User: The target is the RNAse A domain of a bacterial CdiA-CT protein from unclassified Quinella.
Target sequence: MGAGKGKNFGDKISKFADNLSSLIDDYVLNEVGFFGEKANDTVRHIFGKNPLETMKDFVEKATKGAEIKALANGKGYIAKFSDGFQIIYREKSSSDGSPALEIWTNIRTRNASSTVEIEISGQRLKIRYQKIHFVPEE
Starting binder, the first template: MSAKEILKMAKIQFEAIKKSDKTDAEKFDDLFNLFNDLYSYYLENEDKMSEKLIKEFKKFFKEILKEMEKISKNDPELKKEAKFLFKLFNQ

Predicted starting complex, target first:
Amino acid sequence: MGAGKGKNFGDKISKFADNLSSLIDDYVLNEVGFFGEKANDTVRHIFGKNPLETMKDFVEKATKGAEIKALANGKGYIAKFSDGFQIIYREKSSSDGSPALEIWTNIRTRNASSTVEIEISGQRLKIRYQKIHFVPEE
Amino acid sequence: MSAKEILKMAKIQFEAIKKSDKTDAEKFDDLFNLFNDLYSYYLENEDKMSEKLIKEFKKFFKEILKEMEKISKNDPELKKEAKFLFKLFNQ
């Protein structure tokens, strides 16, 4: 049981769900679980005056308490969470050089989908598997 | 375990999932979990792989996603999800 509470597990690696309230204070999450605005069928844009600083702010909030490892060949970082979520982020995407982030919803549901429902303070929110590029305003 | 051995074990697991006595939705979940675990491994270890092995991993990722689409063909919501994931990973 929890006899070794605080010594054995859990407290070192956060759940992504616990970080989501901070994110949605500053970044709009729509009803179907995407951040930002649609750029194409698979990519979302979050606009900022300084895209790199915007990505860093998003990452700081999103990955608090995650286990973070560097990826091979300077391809960025992967943040892993105790609830199975993963965030991959990099300062320069290979496609257009913009700062970029992916949210991976590693779910264990009977009706698998890229959408996960998360309850925060009595609200049910959706979050989807998505790619976000941080781009200049205007 | 080497990246080549990891891929071999993943292919064995892929075949076992396809042959399992589970519903299409349950197989979809198992395939998606296999995909995610293997892709995380791939991203962390890509720099240690030959170009040939990288191509084999990429081909296998596409095979997993195509199988997910195949088993979902009579379930419109699963099919939508499979097509989205395939497009997402192939850009």
């Amino acid at each position: 049981m929890g006899a070794g509470k605080g010594k054995n597990f859990g407290d070192k690696i956060s759940k992504f769900a616990d970080n989501l309230s901070s994110l949605i204070d500053d970044y709009v999450l729509n009803e179907v679980g995407f951040f930002g605005e649609k750029a194409n069928d698979t990519v979302r844009h979050i606009f900022g005056k300084n895209p790199l600083e915007t990505m860093k702010d998003f990452v700081e909030k999103a990955t608090k308490g995650a286990e973070i490892k560097a990826l091979a060949n300077g391809k960025g970082y992967i943040a892993k969470f105790s609830d199975g979520f993963q965030i991959i982020y990099r300062e320069k995407s290979s496609s257009d050089g913009s700062p970029a982030l992916e949210i991976w919803t590693n779910i264990r549901t009977r009706n698998a989908s890229s959408t996960v429902e998360i309850e925060i303070s009595g609200q049910r929110l959706k979050i989807r598997y998505q790619k976000i590029h941080f781009v200049p305003e205007e | 375990m080497s990246a080549k051995e990891i891929l071999k074990m993943a292919k064995i697991q892929f075949e076992a999932i396809k042959k399992s006595d589970k519903t299409d939705a349950e197989k979809f979940d198992d395939l998606f979990n296999l995909f995610n675990d293997l892709y995380s491994y791939y991203l962390e270890n890509e720099d240690k792989m030959s170009e040939k092995l990288i191509k084999e991993f990429k081909k296998f990722f596409k095979e997993i996603l195509k199988e997910m689409e195949k088993i979902s063909k009579n379930d419109p919501e699963l099919k939508k999800e499979a097509k989205f994931l395939f497009k997402l990973f192939n850009q």
The structures and the binding changes discussed here are all computed by a prediction model; nothing was measured in the lab. The first candidate carries two substitutions, F32M on helix 2 and E81K on helix 4. How does it compare?

Model: Predicted binding is weaker for F32M/E81K, so the template stays as it was. In the template, F32 rests on the target's Y129, while E81 hydrogen-bonds to S114 and forms a salt bridge with the target's R128. The variant gets no reliable placement, so its new contacts can't be read. A likely reason is charge: K81 would bring a positive group towards R128. The pair doesn't show how much F32M contributes.

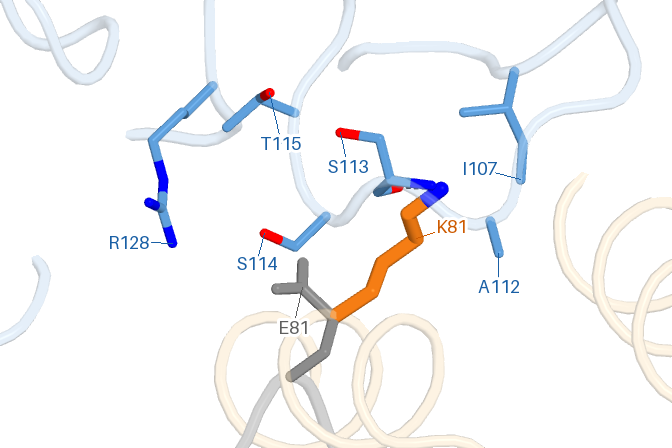
Close-up of E81K, with the old side chain in gray, the new one in orange and target residues including S113, S114 and R128 in blue. In every panel, a dashed line is a polar contact in that particular model; the text goes by what most predictions agree on, which may be fewer bonds.

User: On the same template, what does E44I do, in helix 2?

Model: Predicted affinity is essentially unchanged, and E44I is not carried forward. E44 forms a salt bridge with the target's K80; I44 gives that up and packs against K69 and I78 instead. Probably the greasy contact with I78 makes up for the lost charge pair. Other contacts shift too: N36 gains a hydrogen bond to the target's Q86, while E81 loses its salt bridge with R128.

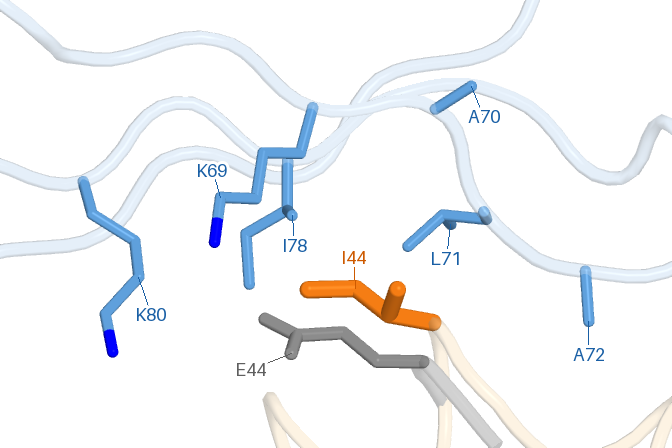
Close-up of E44I, with target residues K69, I78 and K80 among those drawn.

User: Next is a triple candidate, E46G/L88Y/F89A, with one substitution in helix 2 and two near the end of helix 4.

Model: Predicted affinity drops sharply, and the template stands. E46 pairs with the target's K75, and L88 packs on T42, Y129 and K131 while its backbone hydrogen-bonds to K131. F89 has no steady contact with the target. The model finds no trustworthy pose for the variant. Glycine loosens helices, which may contribute, but nothing here separates the three substitutions.

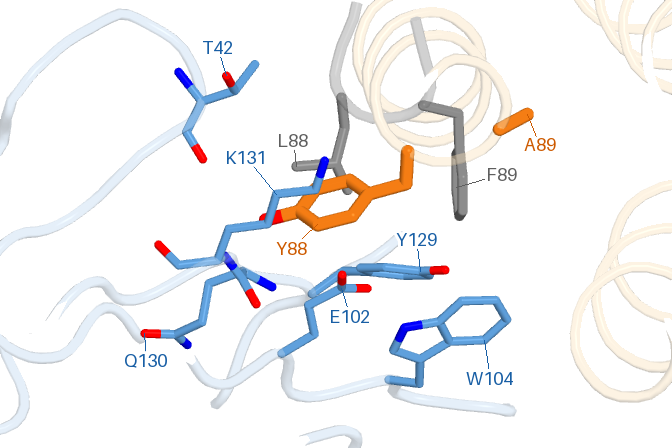
L88Y and F89A laid onto the earlier design's pose, near target residues T42, Y129 and K131.

User: What about F84E alone, in helix 4?

Model: Predicted binding is weaker, so F84 is kept. Its ring packs on the target's F34, T42 and S114. With E84 the predicted interface is no longer well defined. The simplest inference is that a charged side chain is a poor stand-in for an aromatic ring beside F34.

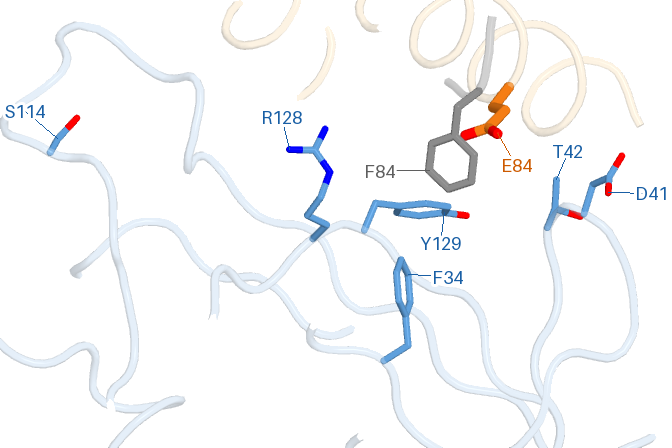
Close-up of F84E, with target residues F34, T42 and S114 among those drawn.

User: And L85P, one position along?

Model: That candidate has lower predicted affinity than the template, which doesn't change. L85 packs on the target's Y129, and the model can't place the variant with confidence. The cause may lie in the binder itself, since proline tends to disrupt a helix when it sits inside one.

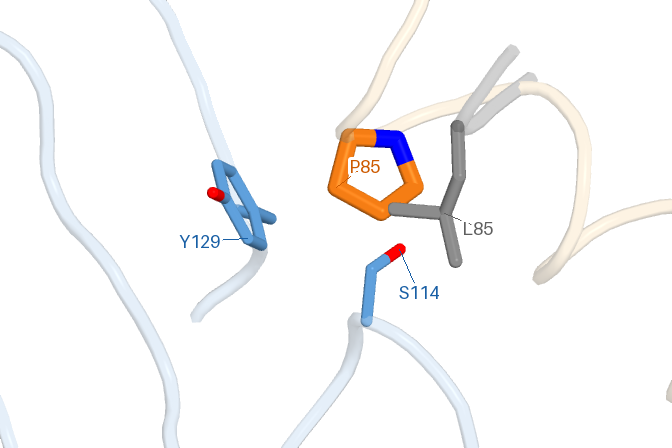
L85P laid onto the earlier design's pose, with target residues S114 and Y129.

User: Suppose F84E is paired with E81N.

Model: Predicted affinity is much lower for E81N/F84E, and neither substitution is kept. E81 is the residue that bonds to S114 and pairs with the target's R128; F84 covers F34 and T42. Asparagine is neutral, so it can't keep the salt bridge. F84E was already unfavorable alone, and the pair fares worse still, but E81N is not tested by itself. No dependable pose is available to show more.

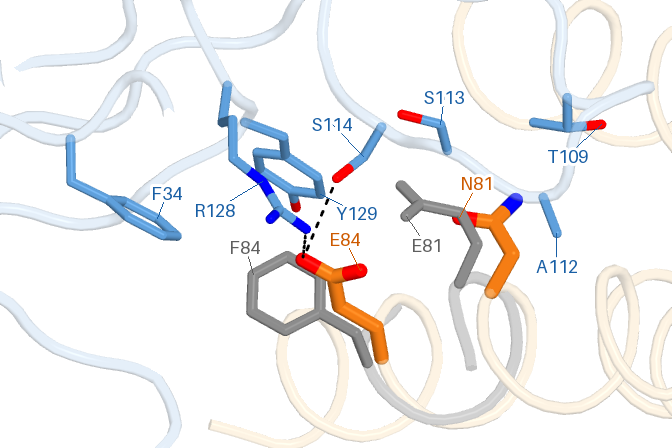
Close-up of E81N and F84E, with target residues F34, S114 and R128 among those drawn.

User: Now L43A/F84H, which changes both helices.

Model: The predicted loss is large, and the template is retained. L43 packs on the target's L71 and I88, and F84 sits on F34, T42 and S114. Alanine is much smaller than leucine, and histidine is more polar than phenylalanine, so both changes plausibly cost greasy contact. Their shares can't be divided, and the variant's own pose is too uncertain to help.

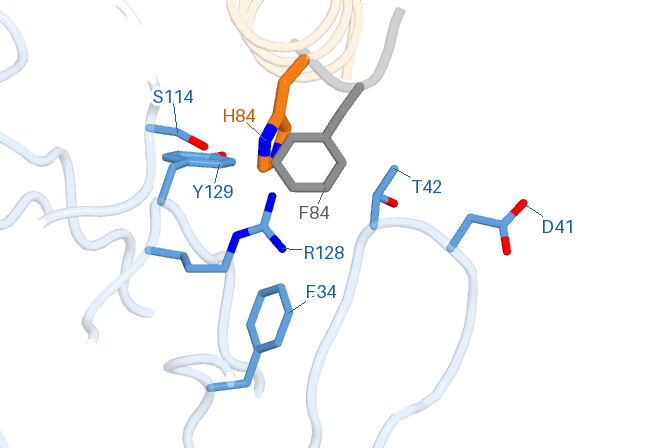
Close-up of F84H, with target residues F34, T42 and S114 among those drawn.

User: Consider N36K, a single substitution in helix 2.

Model: Predicted binding is stronger, and N36K becomes part of the template. N36 packs on the target's W104 and N106. K36 still packs on W104, adds Q86, and its side chain hydrogen-bonds to the backbones of G84 and T105. Lysine's greater length probably lets it reach these partners. Nearby, D29 and F32 now also touch the target's I107.

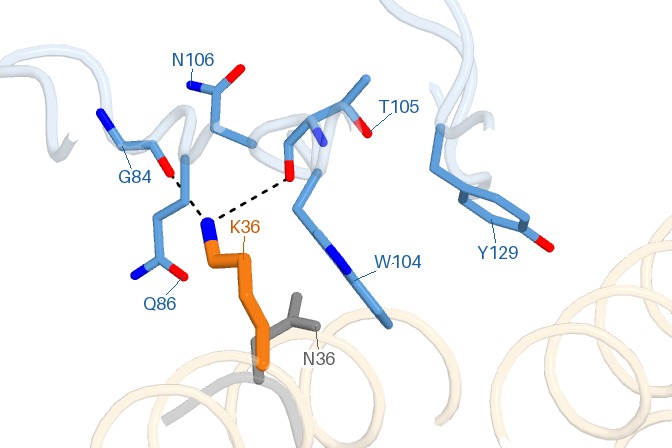
Close-up of N36K, with target residues G84, Q86, W104 and T105 among those drawn.

User: With K36 in place, what do F32Y and L88F do together?

Model: Predicted affinity increases strongly, and both substitutions are carried forward. F32 already packs on the target's W104, I107 and Y129. Y32 keeps those contacts and adds T105, hydrogen-bonding to both its side chain and its backbone. At 88, leucine touches Y129 and K131, whereas F88 also reaches T42, W104 and Q130, and its backbone bonds to K131. The added hydroxyl and the larger ring both look helpful, but the gain belongs to the pair.

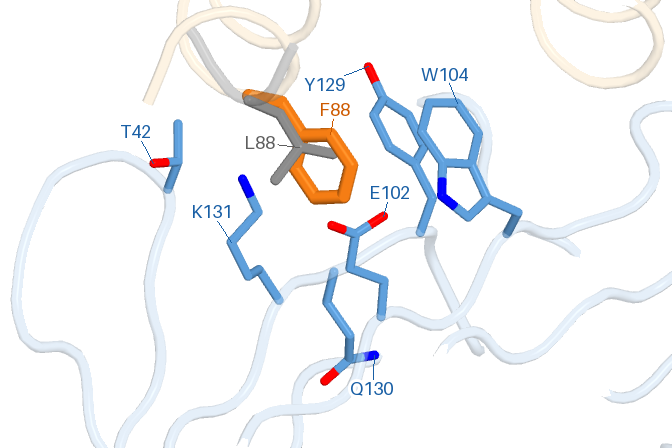
Close-up of L88F, with target residues T42, W104, Y129 and K131 among those drawn.

User: From that template, try K36Y/K87T/F88Y.

Model: Predicted binding is far weaker, so K36, K87 and F88 all stay. Y36 still packs on the target's Q86 and W104 and hydrogen-bonds to the backbones of G84 and Q86. T87 loses K87's salt bridge with the target's D41. Y88 gains a hydrogen bond to E102 but gives up T42, W104, Y129 and Q130. The lost charge pair and lost packing are plausible causes, though the trio can't be untangled.

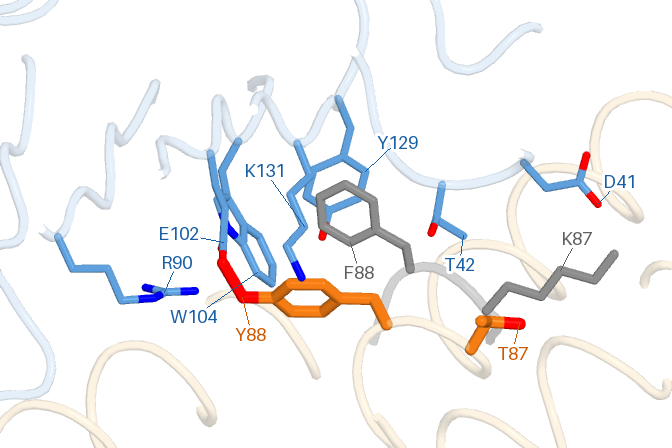
Close-up of F88Y and K87T, with target residues D41, T42, E102 and W104 among those drawn.

User: Then Y39R/L85I/Q91S, spread over helix 2, helix 4 and the final loop residue?

Model: Predicted affinity is higher, and all three join the template. Y39 packs on the target's W104; R39 instead forms a salt bridge with E102, a sensible match of opposite charges. I85 keeps Y129 but loses W104. Q91 has only a slight contact with K131, whereas S91 hydrogen-bonds to it through both backbone and side chain. Which substitution matters most is not resolved.

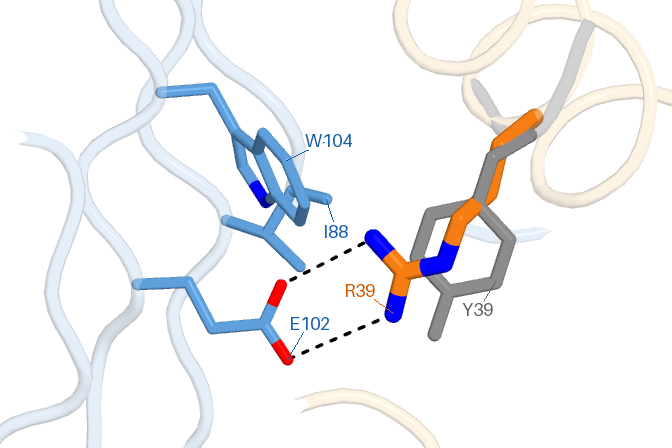
Close-up of Y39R, with target residues I88, E102 and W104.

User: What follows from E46Q/E77R/F84V?

Model: A large predicted decrease, leaving the template unchanged. In this template F84 packs on the target's F34, T42 and Y129; V84 holds only Y129, as might be expected of a smaller side chain. Q46 keeps the same faint contact with A72, and R77 just grazes S113. E44 also loses its salt bridge with the target's K69. The loss of packing at 84 is the clearest change, but not a proven cause.

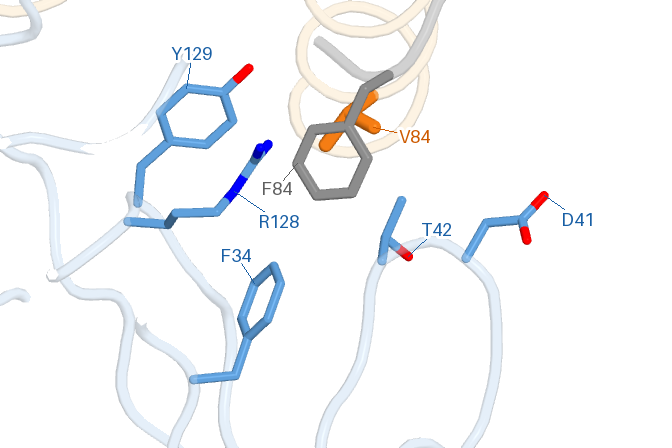
Close-up of F84V, with target residues F34, T42 and Y129 among those drawn.

User: F84E was tried on the first template. How does it do on this one?

Model: Predicted binding is much weaker here as well, and F84 remains. This time the pose is readable: E84 forms a salt bridge with the target's R128 but loses F34, T42 and Y129. One new charge pair apparently doesn't repay the lost aromatic packing. Y32's hydrogen bond to T105 and N33's to the backbone of I107 also disappear.

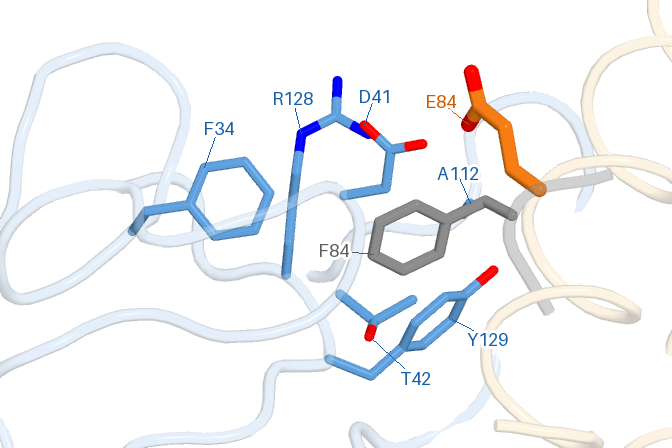
Close-up of F84E in the later template, with target residues F34, T42, R128 and Y129 among those drawn.

User: And E81L on its own?

Model: Predicted affinity falls a long way, so E81 is kept. E81 hydrogen-bonds to the target's S114 and pairs with R128. L81 packs on S114 and Y129 but can do neither of those things. Being uncharged, leucine leaves R128 without its partner, a likely reason for the drop. Y32 also loses contact with T105 and Y129.

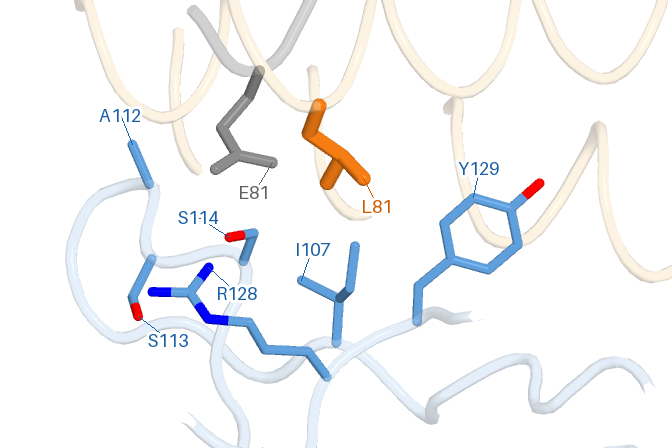
Close-up of E81L, with target residues S114, R128 and Y129 among those drawn.

User: Let's take E44I/L78F/F88L, which brings back two side chains seen earlier.

Model: Predicted binding is weaker, and none of the three is adopted. I44 packs on the target's K69 and I78 but drops salt bridges with K69 and K80. F78 still packs on A112, as L78 does. L88 keeps much of F88's packing but loses E102 and the backbone hydrogen bond to K131. Lost charge pairing at 44 may matter, but the trio leaves that open.

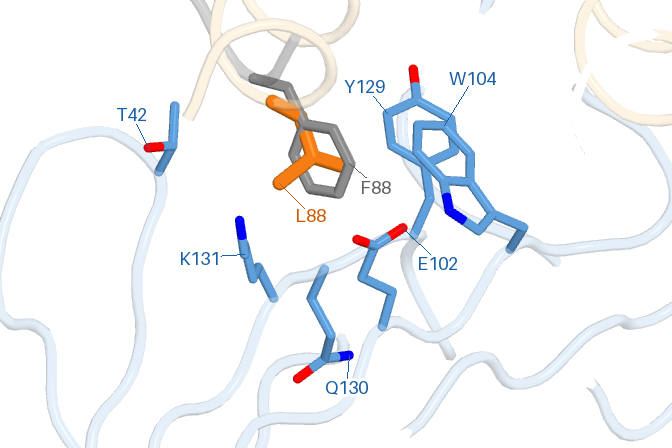
Close-up of F88L, with target residues T42, E102, W104 and K131 among those drawn.

User: How about K36M/E46W/E81Q?

Model: Predicted affinity is far lower, and the template holds. M36 packs on the target's W104 but can't make K36's hydrogen bond to the backbone of G84. W46 gains packing on A72 and N73. Q81 reaches A112 and S113 but loses S114 and the salt bridge with R128. Replacing two charged side chains with neutral ones probably hurts, though their separate effects are unknown.

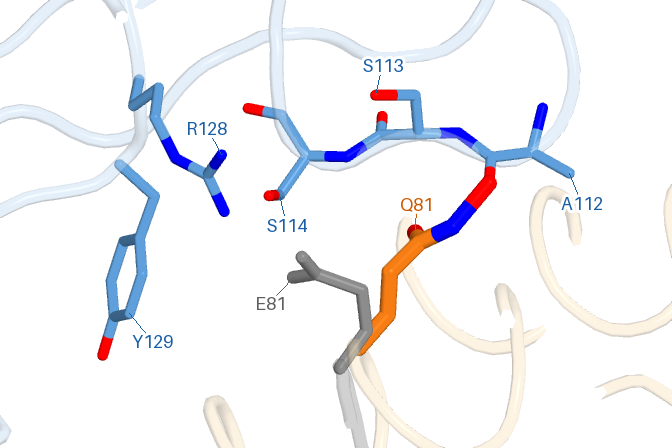
Close-up of E81Q, with target residues A112, S113, S114 and R128 among those drawn.

User: Finally, L78F/E81L?

Model: Predicted binding is much weaker again, and neither substitution is retained. F78 keeps the contact with the target's A112, while L81 packs on I107, S114 and Y129 without the salt bridge to R128. E81L alone already carries a large predicted loss, so its missing charge is a reasonable suspect. L78F doesn't rescue it, and its own effect stays unknown.

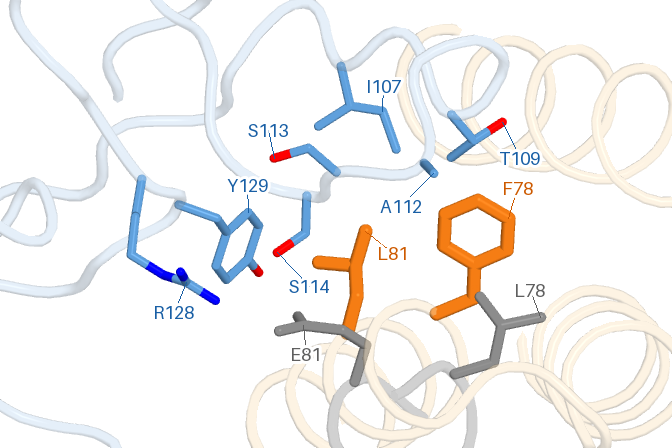
Close-up of E81L and L78F, with target residues I107, A112, S114 and R128 among those drawn.

User: Which design comes out best overall?

Model: The template formed by Y39R/L85I/Q91S, which also carries N36K and F32Y/L88F. Its predicted affinity is far higher than the starting design's, and its modelled interface is confident.
Best design: MSAKEILKMAKIQFEAIKKSDKTDAEKFDDLYNLFKDLRSYYLENEDKMSEKLIKEFKKFFKEILKEMEKISKNDPELKKEAKFIFKFFNS

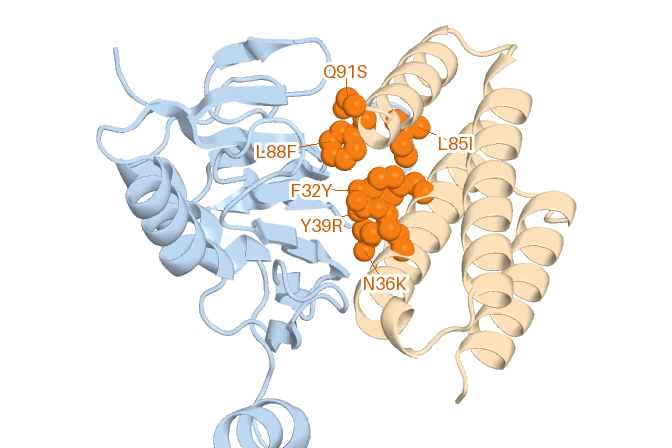
The whole final complex, with the target in pale blue, the binder in pale orange and the side chains that differ from the start as orange spheres.

User: So what does this target want from a binder?

Model: The predictions favor two helices with distinct jobs. On helix 2, position 36 favors a long, positive lysine that reaches the target's G84 backbone and packs on W104; this is the clearest single gain. Position 32 suits tyrosine, which combines aromatic packing with hydrogen bonds to T105, and position 39 suits arginine opposite E102, though both arrived in groups. E44 can pair with K69 and K80, yet isoleucine was neutral there on the first template, so that charge looks useful rather than essential.

On helix 4, position 84 wants a large aromatic side chain against F34 and T42. Glutamate there lowers predicted affinity on both templates, even when it pairs with R128. Position 81 wants glutamate for S114 and R128: leucine alone is strongly unfavorable, and lysine, asparagine and glutamine appear only in losing combinations. Phenylalanine looks best at 88, with less certainty, because every change there came with others. K87 opposite D41 and S91 beside K131 also look worth keeping, with the same caution.

What to avoid, then, is charge or lost bulk at 84, loss of the negative charge at 81, and proline at 85 within helix 4. New contacts alone are a poor guide: several weaker candidates gained some while losing the aromatic packing or charge pairing that the better designs share.